# Mutating a minibinder against a Halomonas protease domain

The target is a putative ATP-dependent zinc protease domain-containing protein from Halomonas.

Target sequence: MRRGAWCLAAALWSGLALAEAPDRTVGWVEPVTLMPWNLPFEAKLDSGALTSSLDARDIERFERDGESWVRFRLQFDDEDKGETFAMTLERPRVRRLTVRGAGGTDDRPVVLMDVCVDGVRHEEEFSLRDRSEMTYPILLGRRTIGHLGRLDVASTHLTEPGCDGDAPRKPHRPDEEASGDDGASEAHEEKGETDGAEASSSSAAEPEDAPASE

Starting binder: QEKEEYEFEFEYKDSDGKKDRFSMTIESKGGNRAFPLLFLPFLLNQSDLQVIKYTFRRLDDDDDDDEQ

All structures and binding outcomes here are computational predictions, and none has been measured.

## Round 1: E to L at position 27

What does a hydrophobic residue do here in the binder's second strand? Predicted binding is about the same, so the starting design remains the baseline. E27 pairs its backbone with target T84, while the mutant has no reliable pose from which to read contacts.

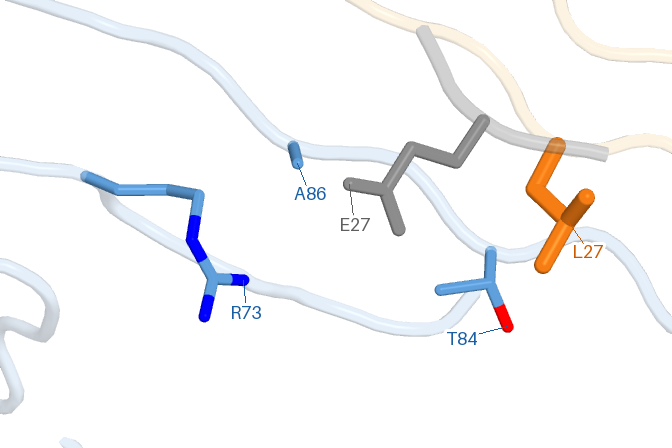
E to L at position 27 near target R73, T84 and A86, with the old side chain gray, the new one orange and target residues blue. Each close-up shows one of several predicted models, with close polar atoms joined by dashes; the discussion ignores those that don't recur across predictions.

## Round 2: S to T at position 23, Q to H at position 46

How does this strand and helix pair fare? Predicted binding hardly moves, and neither mutation is kept. Binder S23 only grazes target M87 and T88, and Q46 makes a backbone hydrogen bond with target N38. Their replacements cannot be placed with confidence.

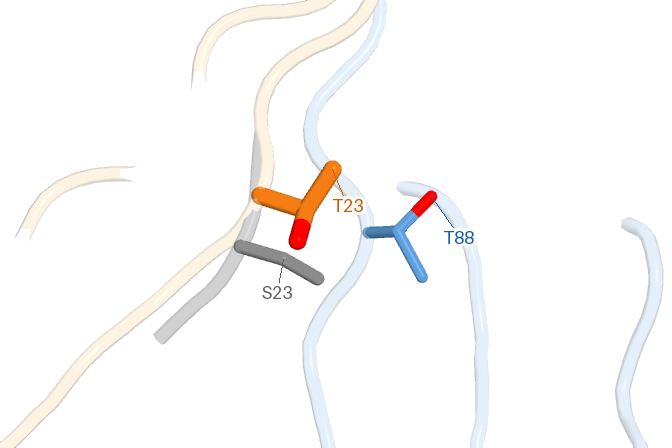
S to T at position 23, beside target T88.

## Round 3: E to L at position 67

Does removing a charge from the binder's acidic tail matter? Predicted binding is essentially unchanged. Neither E nor L holds a steady contact with the target, and the baseline stands.

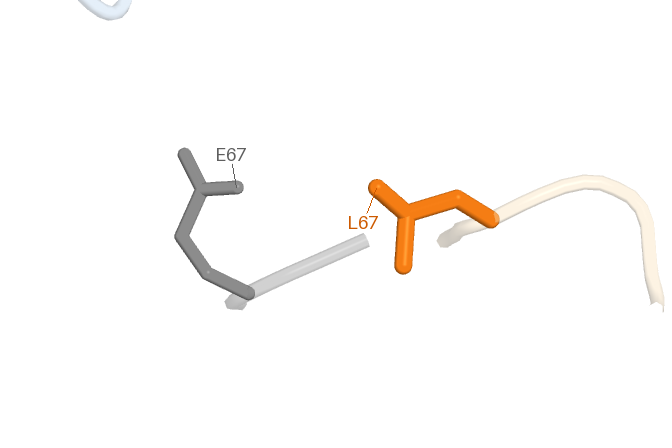
E to L at position 67, overlaid, with no target residue close enough to draw.

## Round 4: E to H at position 67

What about H in the same place? The mutation is computed to be neutral and is dropped. H67 finds no lasting partner either. Elsewhere, binder S28 loses its hydrogen bond to target E83, at no apparent cost.

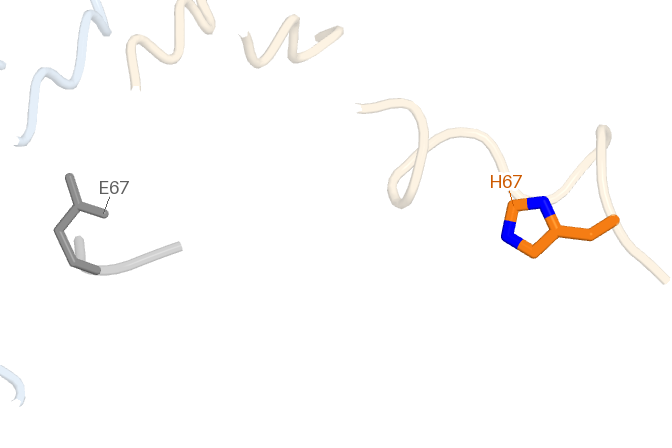
E to H at position 67, overlaid, with no target residue in range.

## Round 5: D to Q at position 16, E to F at position 27

What follows from replacing these two acidic residues? Predicted binding stays level, and the baseline holds. In a binder loop, Q16 rests against target R169, which D16 only brushes. F27 preserves the backbone bond to target T84, a link that needs no particular side chain.

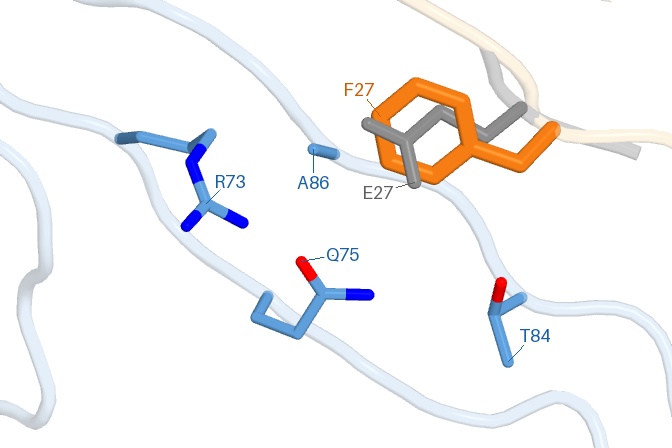
E to F at position 27, near target R73, Q75, T84 and A86.

## Round 6: E to F at position 67

Does an aromatic ring in the tail make a difference? Predicted binding is again similar, so E stays. Like E, L and H, F makes no persistent target contact, suggesting that this position lies outside the interface.

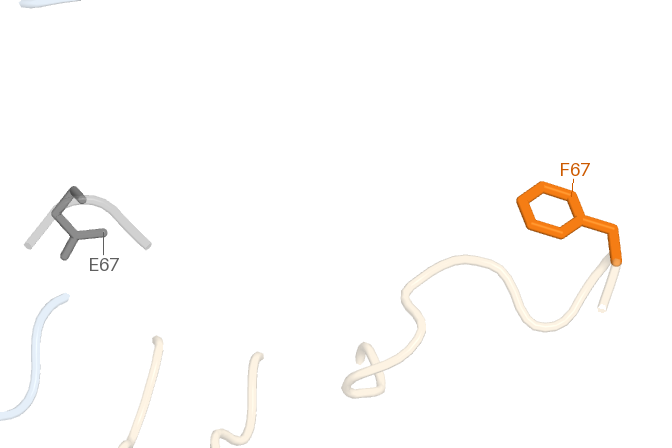
E to F at position 67, overlaid, with no target residue nearby.

## Round 7: Y to M at position 12, S to K at position 28

How do these mutations in the first and second strands fare? They are computed to make little difference and are set aside. Binder Y12 lies against target P36, and S28 hydrogen-bonds to target E83. K28 could in principle pair with that acid, but the mutant's pose is too uncertain to tell.

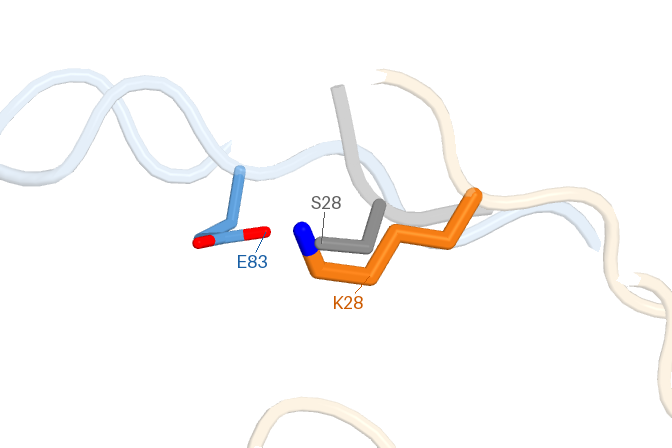
S to K at position 28 near target E83, with the variant laid onto the earlier pose.

## Round 8: D to K at position 16, S to Q at position 47

What happens with these two loop mutations? Predicted binding is comparable, and neither is retained. Binder D16 lightly touches target R169, while S47 sits against target W37. K16 might repel R169, but no dependable pose emerges to show this.

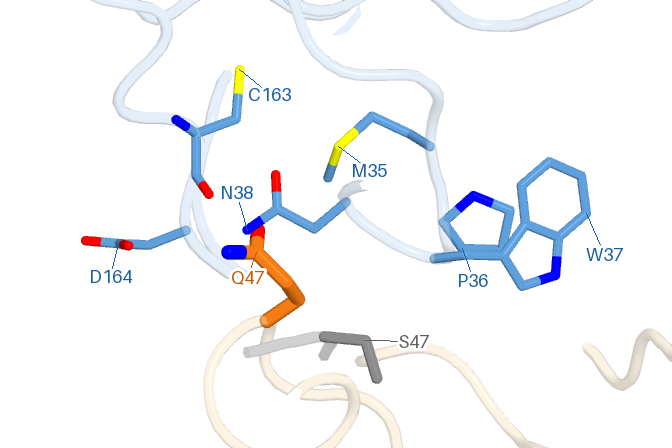
S to Q at position 47 near target P36, W37 and N38, with the variant laid onto the earlier pose.

## Round 9: S to I at position 23, D to Q at position 48

What comes of this strand and loop combination? Predicted binding is little changed, leaving the starting design as the baseline. Binder I23 forms a backbone bond with target T88, which S23 merely grazes. Binder D48 touches target G165 and hydrogen-bonds to its backbone, whereas Q48 leans on target D164 instead.

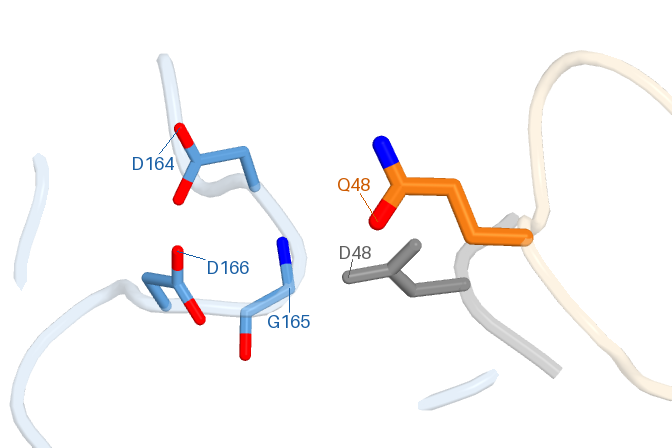
D to Q at position 48, near target D164, G165 and D166.

## Round 10: T to D at position 25

What does an added acid do in the second strand? Predicted binding is stronger, and this design becomes the baseline. Both T25 and D25 pair their backbone with target A86, so that contact does not explain the gain. Attraction to nearby target R73 is conceivable, though no salt bridge is established.

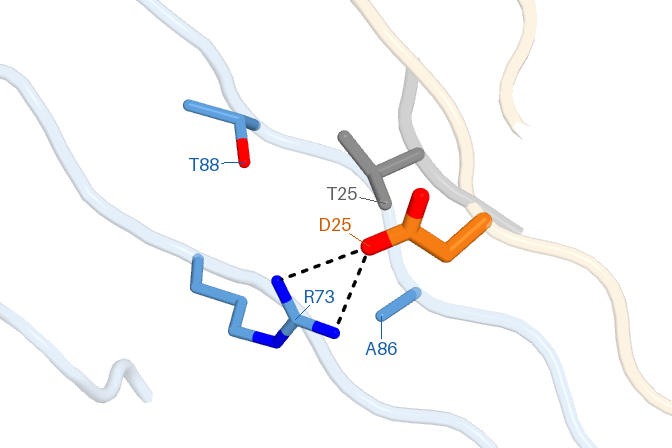
T to D at position 25, near target R73, A86 and T88.

## Round 11: E to L at position 27, L to A at position 49

How does the D25 design respond to this pair? The combination is computed to be unfavorable and is discarded. In the baseline, E27 bonds to target T84 through both backbone and side chain, and L49, in the third strand, covers target P36 and W37. A49 may be too small for that hydrophobic patch, but the pose is uncertain and the two effects cannot be separated.

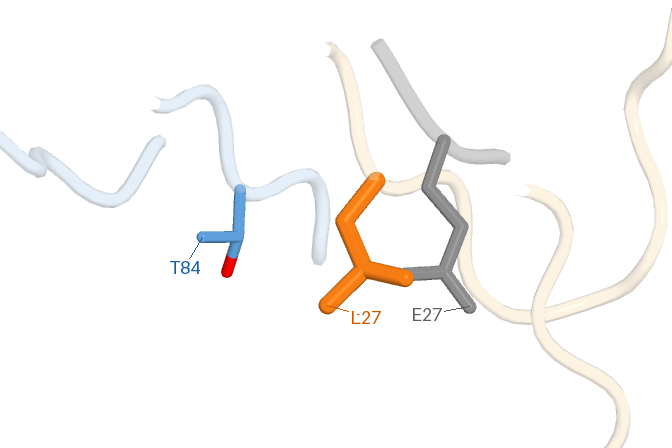
E to L at position 27, beside target T84.

## Round 12: D to L at position 48

What does a hydrophobic side chain do in this binder loop? Predicted binding is much weaker, so D stays. D48 now rests on target P36 and shares a backbone bond with it. The mutant cannot be positioned reliably, leaving the cause unclear.

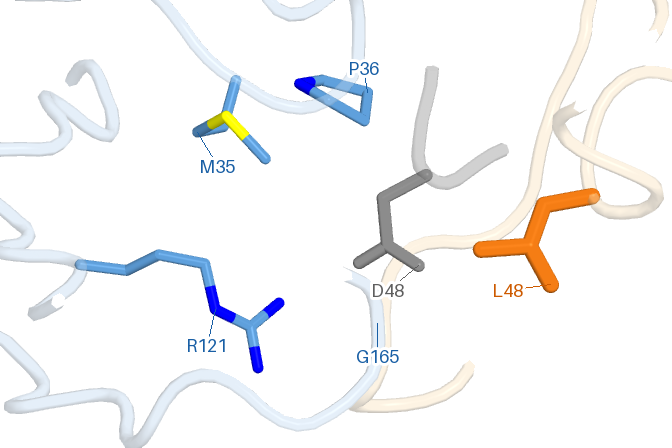
D to L at position 48 near target M35, P36, R121 and G165, with the variant laid onto the earlier pose.

## Round 13: E to A at position 27, L to I at position 49

How does a different pair at these positions fare? Predicted binding is much stronger, and both mutations join the baseline. A27 keeps the backbone bond to target T84 while giving up E27's side-chain bond. I49 stays on target P36 but leaves W37, which binder Y12 now contacts, and binder M24 comes away from target M87. The hydrophobic residues may fit together better, though neither mutation can be credited alone.

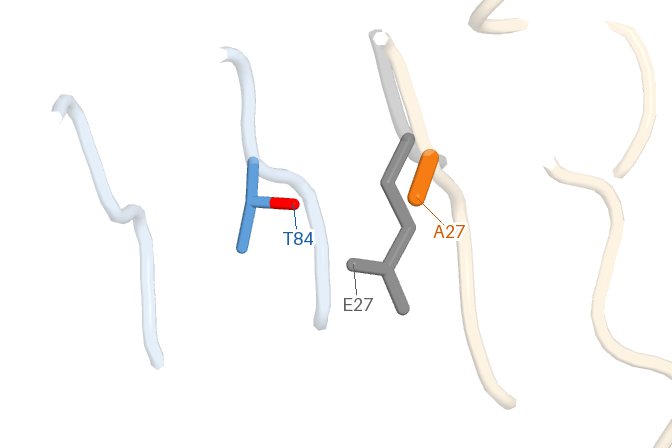
E to A at position 27, beside target T84.

## Round 14: D to L at position 48

What does this mutation do with A27 and I49 present? It is computed to be highly unfavorable and is dropped. L48 keeps the backbone bond to target P36 but rests on target M35 and D164 instead. Binder K29 and I49 gain contacts with target G82 and W37, respectively, while binder M24 loses target F85.

The new contacts bring no net benefit. Since Q was tolerated in the round 9 pair, this loop may prefer a polar side chain.

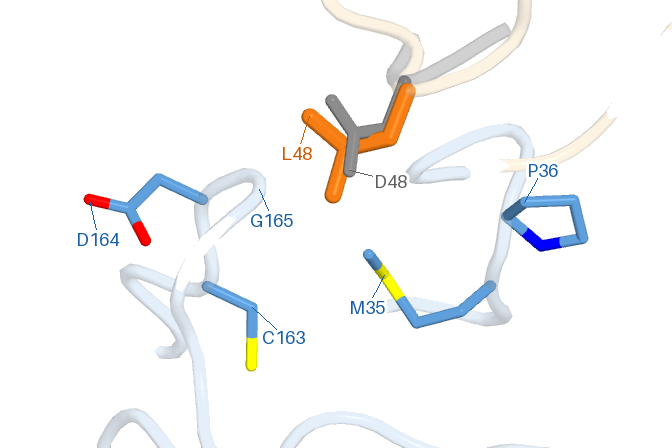
D to L at position 48, near target M35, P36, D164 and G165.

## Round 15: A to H at position 27

What happens when this strand residue gains a ring? Predicted binding is weaker, and A is retained. The backbone bond to target T84 survives, so the contacts offer no clear explanation. A small residue may suit this baseline, although L and F made little difference when replacing E in the starting design.

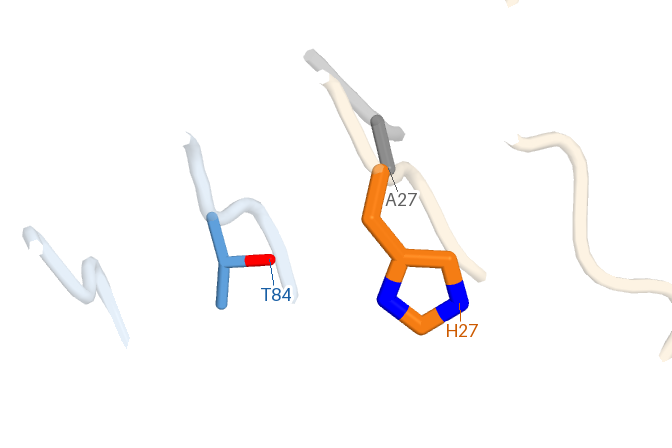
A to H at position 27, beside target T84.

## Round 16: M to A at position 24

What does shortening this strand residue do? The mutation is computed to be favorable and is carried forward. M24 presses against target F85, whereas A24 only skims target F85, A86 and M87. Meanwhile, binder Y12 gains a hydrogen bond to target W37, and S47 gains one to that residue's backbone. Removing bulk may let the binder settle more closely around W37.

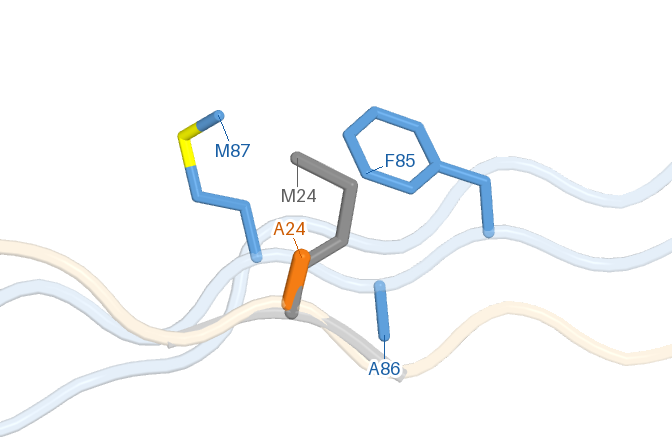
M to A at position 24, near target F85, A86 and M87.

## The resulting design

The best design overall carries M to A at position 24, T to D at position 25, E to A at position 27 and L to I at position 49. Its predicted binding is much stronger than the starting design's, and its interface is modelled with confidence.

Final binder: QEKEEYEFEFEYKDSDGKKDRFSADIASKGGNRAFPLLFLPFLLNQSDIQVIKYTFRRLDDDDDDDEQ

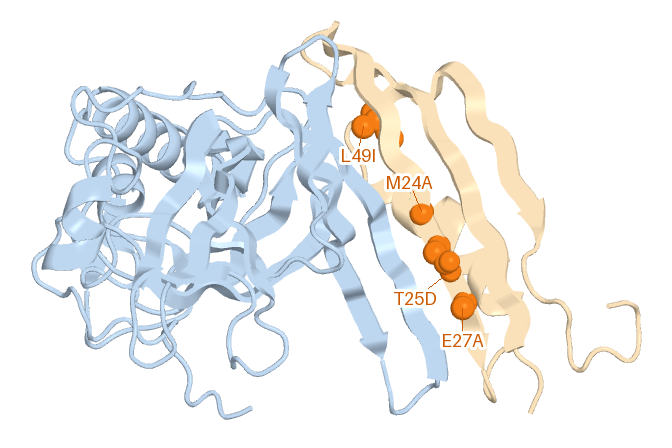
The final complex, with the target pale blue, the binder pale orange and side chains that differ from the start as orange spheres.

## What this target wants

The predictions favor a binder strand that pairs along the target's strand, with the backbones of binder positions 23, 25, 27 and 29 bonded to target T88, A86, T84 and G82. Here they prefer a small A at 24, an acidic D at 25, and A over H at 27.

Hydrophobic and aromatic side chains cover the neighboring surfaces. Binder I26, F39 and L43 meet target F85, while binder F22 lies against target W37 and M87. Binder Y12 and I49 cover target P36, and Y12 and S47 hydrogen-bond to target W37. Binder D16, D20 and R21 add modelled salt bridges to target R121 and R169, R91, and E90, respectively, though none is tested in isolation.

The predictions argue most strongly against L at binder position 48, where the polar D is preferred, and they also disfavor combining L27 with A49. Mutating tail position 67 offers no computed benefit.